The target is UPF0102 protein tll1737, from Cyanophyceae.

Target sequence: MRHVGDRGEAVVAAWLQTQQCQILAQNWSCPWGELDIIACDPGGVVLFVEVKTRGSYNWDRDGLDAISPSKQRKLILAAQAFLESQPQWQEHPCRFDVALVRHQRGAYHLHHYLAQAFTLDSIK

Starting nanobody, numbered sequentially along its chain: QLQLVESGGGLVQAGGSMRLSCAASGSLSGYPTGWHRQAPGKQRELVAAIFGDVTYADDSVKGRFTISRDNTKNTVYLQMNSLKVEDTAVYYCARSDLSSAGGAYWGQGTQVTVSS

All structures and binding outcomes here are computer predictions, not measurements.

## Trial 1: Positions 32 and 57

Think of Pro32Val + Ala57Tyr as a predicted upgrade to binding. In the binder's CDR1, Pro32 rests against target Trp32 and Ala81. Valine keeps the tryptophan contact, trades Ala81 for Leu77 and Gln80, and adds a backbone hydrogen bond to Glu84, plausibly using the amide hydrogen that proline lacks.

Binder position 57 only grazes target Ser70 either way, so valine is the likelier contributor, though it is not tested alone. This variant becomes the current lead.

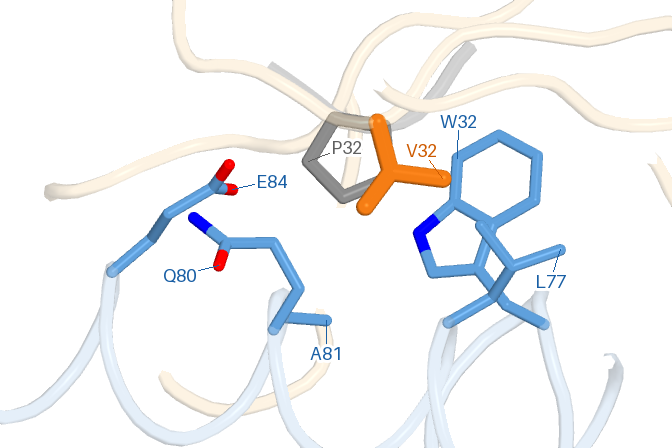
Pro32Val near target Trp32, Leu77, Gln80 and Glu84, with the old side chain gray, the new one orange and target residues blue. These views use one predicted model apiece and draw its polar contacts as dashes; some don't hold up in repeat predictions, and the text doesn't count them.

## Trial 2: Across CDR2

Predicted binding after Ala49Val + Phe51Asn + Val54Tyr is far worse than that of the current lead. Val49 keeps target Trp32 and adds Leu77, while Asn51 gains a hydrogen bond to Gln80. Tyr54, however, loses valine's contact with target Arg73, and binder Tyr31 stops resting against Glu84. Added bulk or the missing phenyl ring may outweigh the gains.

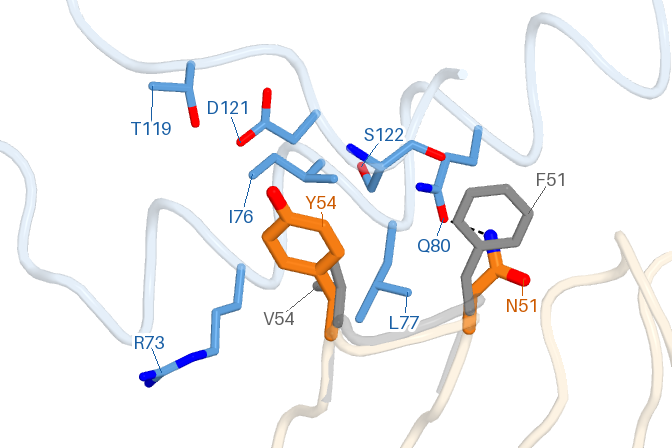
Val54Tyr and Phe51Asn beside target Arg73, Ile76, Leu77 and Gln80.

## Trial 3: One replacement per loop

Relative to the current lead, Val32Ile + Tyr56Ala + Ser96Ala is predicted to strongly disfavor complex formation. The alanines remove a ring lying against target Lys74 and a CDR3 hydroxyl at a position that hydrogen-bonds to Glu84. Either loss could matter, as could isoleucine's extra bulk, but the modelled complex is too uncertain to tell.

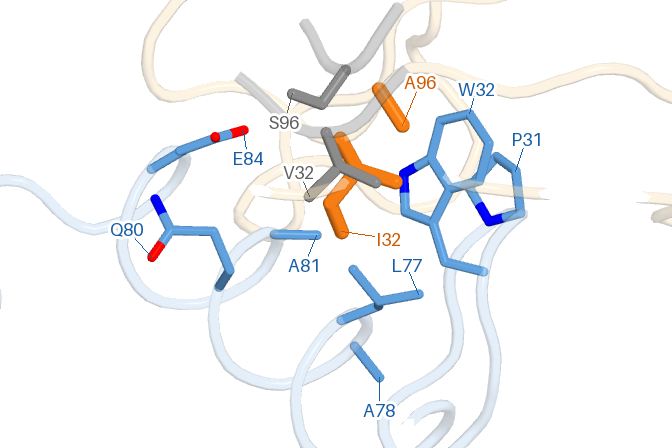
Val32Ile and Ser96Ala overlaid on the earlier pose, near target Trp32, Leu77 and Glu84.

## Trial 4: Two glycines

Introduce Gly34Glu + Gly102Ala and what you get is a steep decline in predicted binding. Binder Gly34 skims target Trp32, and Gly102 skims the stretch from Trp28 to Pro31. The variant has no reliable placement, so it is only an inference that these spots leave little room for side chains.

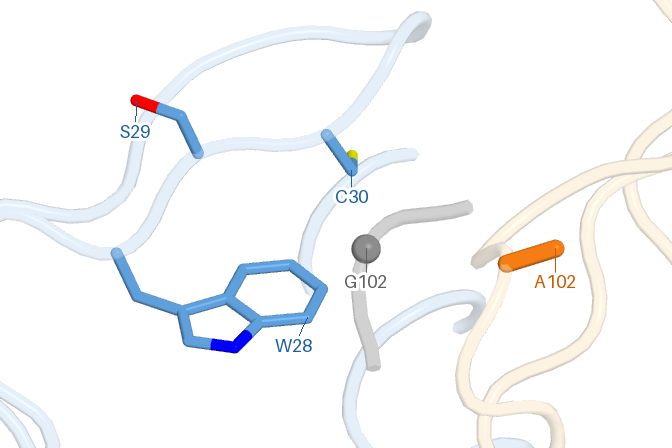
Gly102Ala superimposed on the earlier pose, beside target Trp28, Ser29 and Cys30.

## Trial 5: Positions 96 and 102

The short version for Ser96Tyr + Gly102Glu: much worse binding is expected. A large ring replaces the serine bonded to target Glu84, and a charged chain replaces the glycine beside Trp28. Crowding in CDR3 seems plausible, although the new contacts cannot be established.

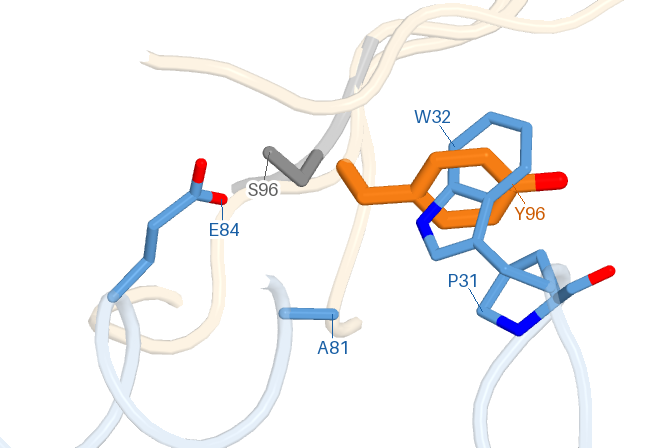
Ser96Tyr laid onto the earlier pose, with target Pro31, Trp32, Ala81 and Glu84.

## Trial 6: Positions 33, 56 and 98

Think of Thr33Ser + Tyr56Asp + Leu98Ser as an upgrade to modelled binding. Asp56 stays against target Lys74 and adds a salt bridge to its positive charge. Ser33 brushes target Trp32 as threonine does, and Ser98 retains leucine's contact with Glu84, perhaps giving that acid a more suitable polar neighbor.

The salt bridge catches the eye, but this trial cannot assign credit. All three replacements enter the current lead.

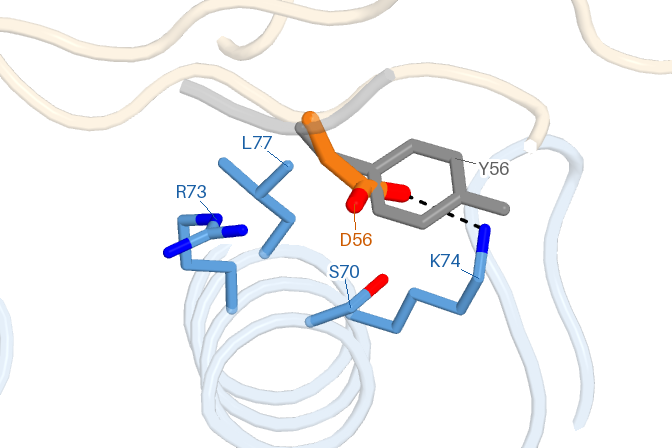
Tyr56Asp among target Ser70, Arg73, Lys74 and Leu77.

## Trial 7: Position 103

Computed binding after Gly103Trp is far worse than that of the current lead. This CDR3 glycine makes only glancing contact with target Pro31, and with tryptophan there, no dependable complex emerges. The indole may not fit, or the loop may need a backbone shape that glycine adopts more easily.

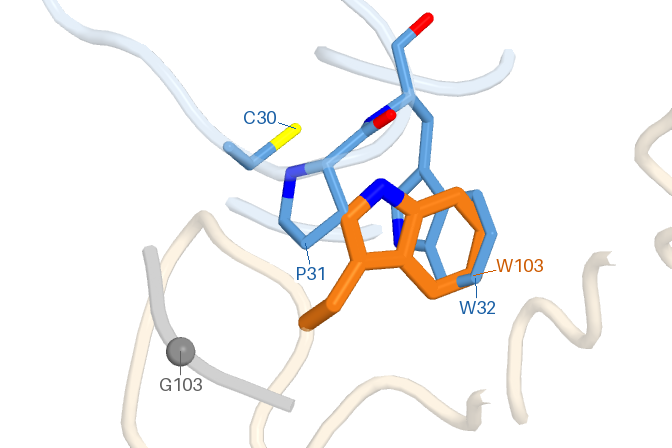
Gly103Trp overlaid on the earlier pose, near target Cys30, Pro31 and Trp32.

## Trial 8: Position 49

Relative to the current lead, Ala49Lys seems to sharply disfavor complex formation in the prediction. Alanine's methyl group sits against target Trp32. Lysine's placement is uncertain, but a long, charged side chain probably suits this snug, nonpolar spot poorly.

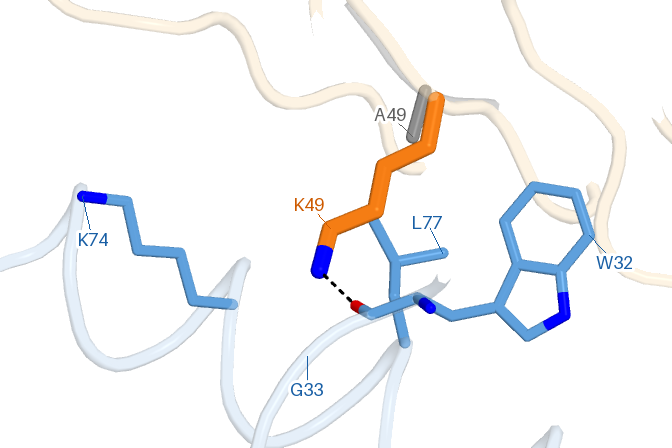
Ala49Lys with target Trp32, Gly33, Lys74 and Leu77.

## Trial 9: Positions 33, 95 and 96

Introduce Ser33Thr + Arg95Leu + Ser96Gly and you get a large drop in predicted binding. Binder positions 33 and 95 remain at the fringe of target Trp32. Gly96 gives up serine's hydrogen bonds to target Trp32 and Glu84, and binder Ser98 also loses its packing against Glu84. The missing hydroxyl is a reasonable suspect, though the other replacements may contribute.

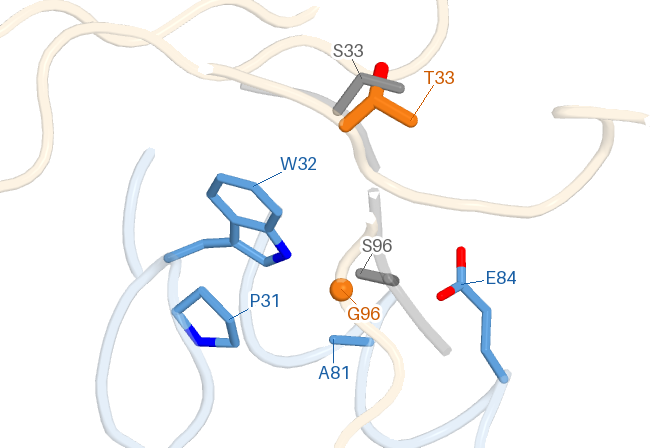
Ser96Gly and Ser33Thr near target Pro31, Trp32, Ala81 and Glu84.

## Trial 10: Two leucines

The short version for Phe51Leu + Tyr57Leu: worse predicted binding. Leu51 keeps target Gln80 and also reaches Leu77, whereas Leu57 loses tyrosine's faint contacts with Ser70 and Lys74. Two aromatic rings leave CDR2, but the contacts do not clearly explain the decline.

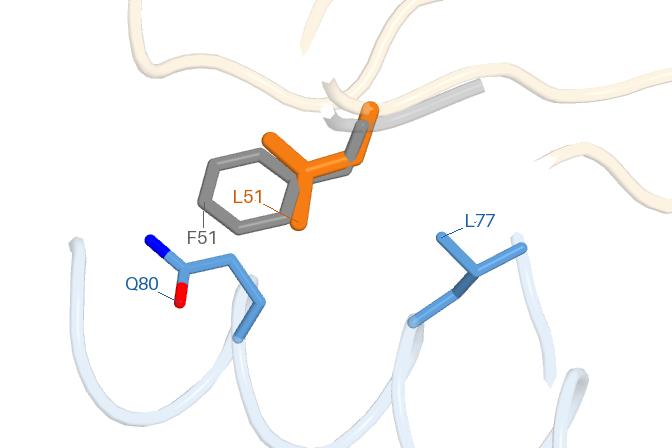
Phe51Leu beside target Leu77 and Gln80.

## Trial 11: Position 56

Think of Asp56Tyr as an upgrade to computed binding. Restoring tyrosine removes the salt bridge but keeps the packing against target Lys74 and adds Ser70, while binder Val32 regains contact with Leu77. A broad ring along lysine's hydrocarbon chain may be worth more than a charge pair, which must pay to shed water.

Tyr56 joins the current lead. In hindsight, trial 6's gain probably comes from Thr33Ser, Leu98Ser or both.

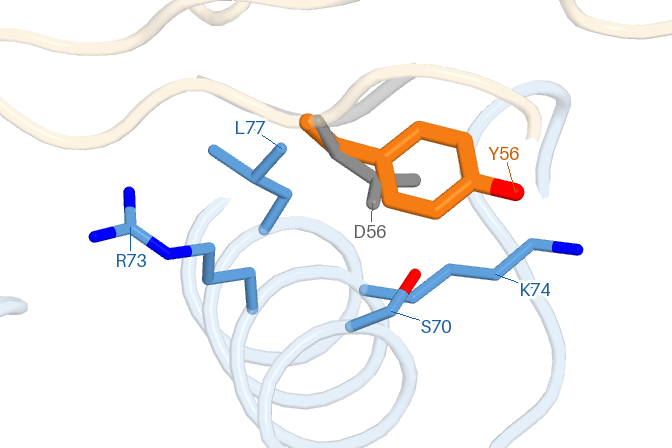
Asp56Tyr among target Ser70, Arg73, Lys74 and Leu77.

## Trial 12: Positions 55 and 98

Predicted binding after Thr55Ala + Ser98Asn is on par with that of the current lead. Ala55 loses the backbone hydrogen bond to target Arg73, and Asn98 sits more loosely against Glu84. Meanwhile, binder Ser96 exchanges packing against target Trp32 for a hydrogen bond to it. These shifts may be minor or may cancel, and neither replacement is kept.

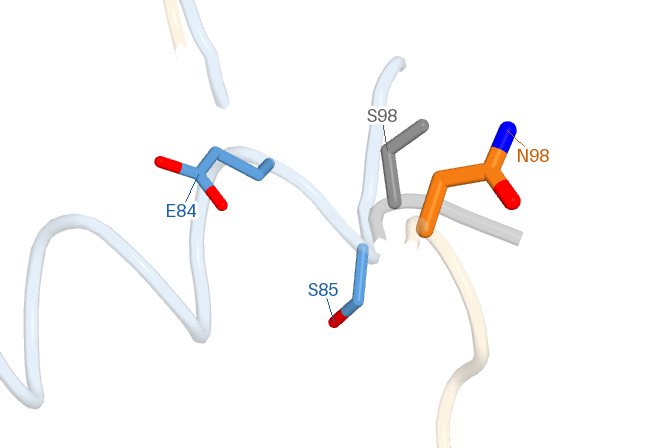
Ser98Asn next to target Glu84 and Ser85.

## Trial 13: Positions 51 and 96

Relative to the current lead, Phe51Tyr + Ser96Met is expected to heavily disfavor complex formation. Tyr51 adds contact with target Leu77 and a hydrogen bond to Gln80. Met96 lies against target Trp32, Ala81 and Glu84, but lacks serine's hydrogen bond to that glutamate.

Binder Val32 loses its own bond to Glu84, and Val54 loses Ile76. Extra packing apparently fails to compensate.

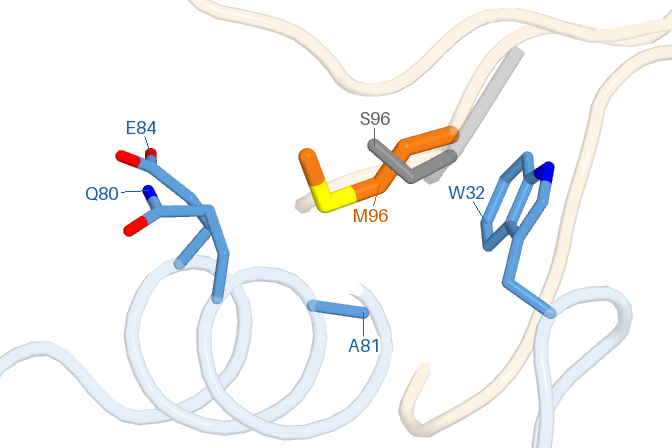
Ser96Met with target Trp32, Gln80, Ala81 and Glu84.

## Trial 14: Positions 57, 96 and 101

Introduce Tyr57Phe + Ser96Tyr + Ala101Pro and what you get is a major decline in modelled binding. In the current lead, Tyr57 and Ala101 touch the target only lightly, while Ser96 engages Trp32 and Glu84. Tyrosine may overfill that site, or proline may distort CDR3. Without a trustworthy structure, both remain guesses.

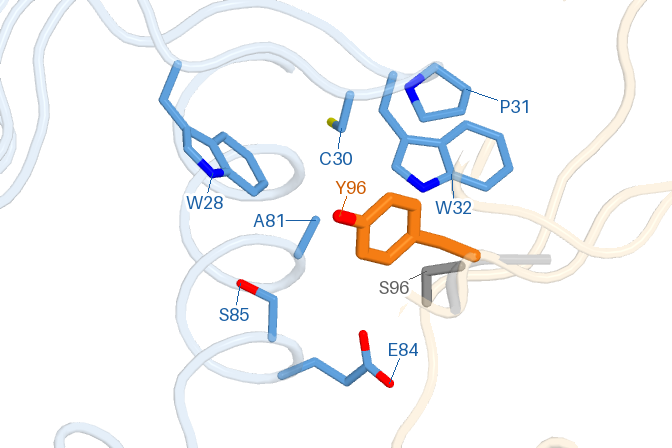
Ser96Tyr near target Pro31, Trp32, Ala81 and Glu84.

## Trial 15: Positions 31, 56 and 96

The short version for Tyr31Gly + Tyr56Thr + Ser96Phe: far weaker predicted binding. The binder loses one ring near target Glu84 and another against Ser70 and Lys74, while Phe96 brings bulk with no side-chain hydrogen bonding. Any of these could hurt, and the variant cannot be positioned with confidence.

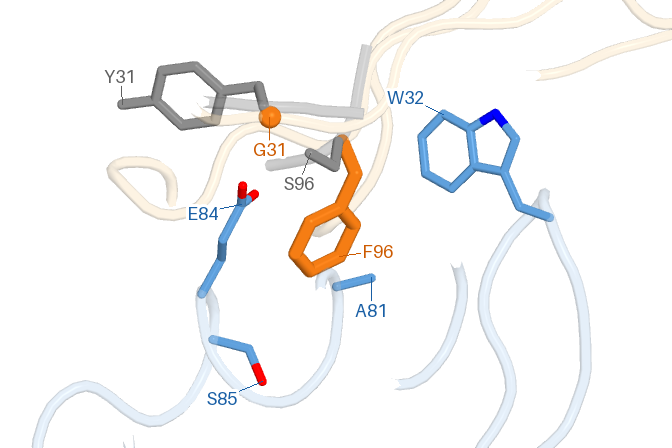
Ser96Phe and Tyr31Gly beside target Trp32, Ala81, Glu84 and Ser85.

## Trial 16: Three polar side chains

Think of Phe51Gln + Val54Asp + Gly102Asn as a severe downgrade to predicted binding. Gln51 and Asp54 both hydrogen-bond to target Gln80, Asp54 forms a salt bridge with Lys124, and Asn102 merely brushes Cys30 and Pro31. Valine's packing against target Arg73, Ile76 and Leu77 disappears, however. The polar bonds seem a poor trade for covering this largely hydrophobic patch.

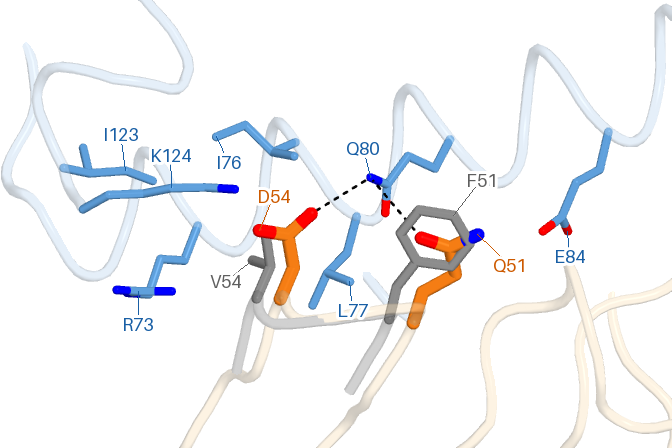
Val54Asp and Phe51Gln with target Arg73, Ile76, Leu77, Gln80 and Lys124.

## What this target wants

The best predicted design comes from trial 11. It carries Pro32Val + Thr33Ser + Ala57Tyr + Leu98Ser and ranks far above the start.

Final sequence: QLQLVESGGGLVQAGGSMRLSCAASGSLSGYVSGWHRQAPGKQRELVAAIFGDVTYYDDSVKGRFTISRDNTKNTVYLQMNSLKVEDTAVYYCARSDSSSAGGAYWGQGTQVTVSS

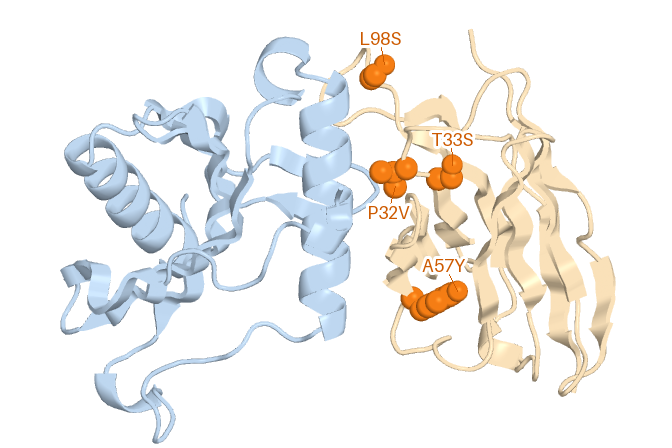
The final complex, with the target pale blue, the binder pale orange and side chains that differ from the start as orange spheres.

The predictions favor a close fit around the target's Pro31 and Trp32 loop. Binder framework residues His36, Leu46 and Trp106 surround it alongside the small Ala49, Ala94 and Ala104, with His36 hydrogen-bonding to the target backbone.

Along the target's helix, they favor compact hydrophobic side chains at binder positions 32 and 54, phenylalanine at 51, and tyrosine over aspartate at 56. Binder Val32 and Ser96 link the two surfaces, each touching target Trp32 and hydrogen-bonding to Glu84. Position 96 appears to need a small hydroxyl side chain: every variant replacing it fares far worse, though always with other replacements present.

The predictions argue against lysine at binder position 49, tryptophan at 103 and, less certainly, replacing Gly34 or Gly102. They also discourage giving up hydrophobic packing just to gain a hydrogen bond or salt bridge.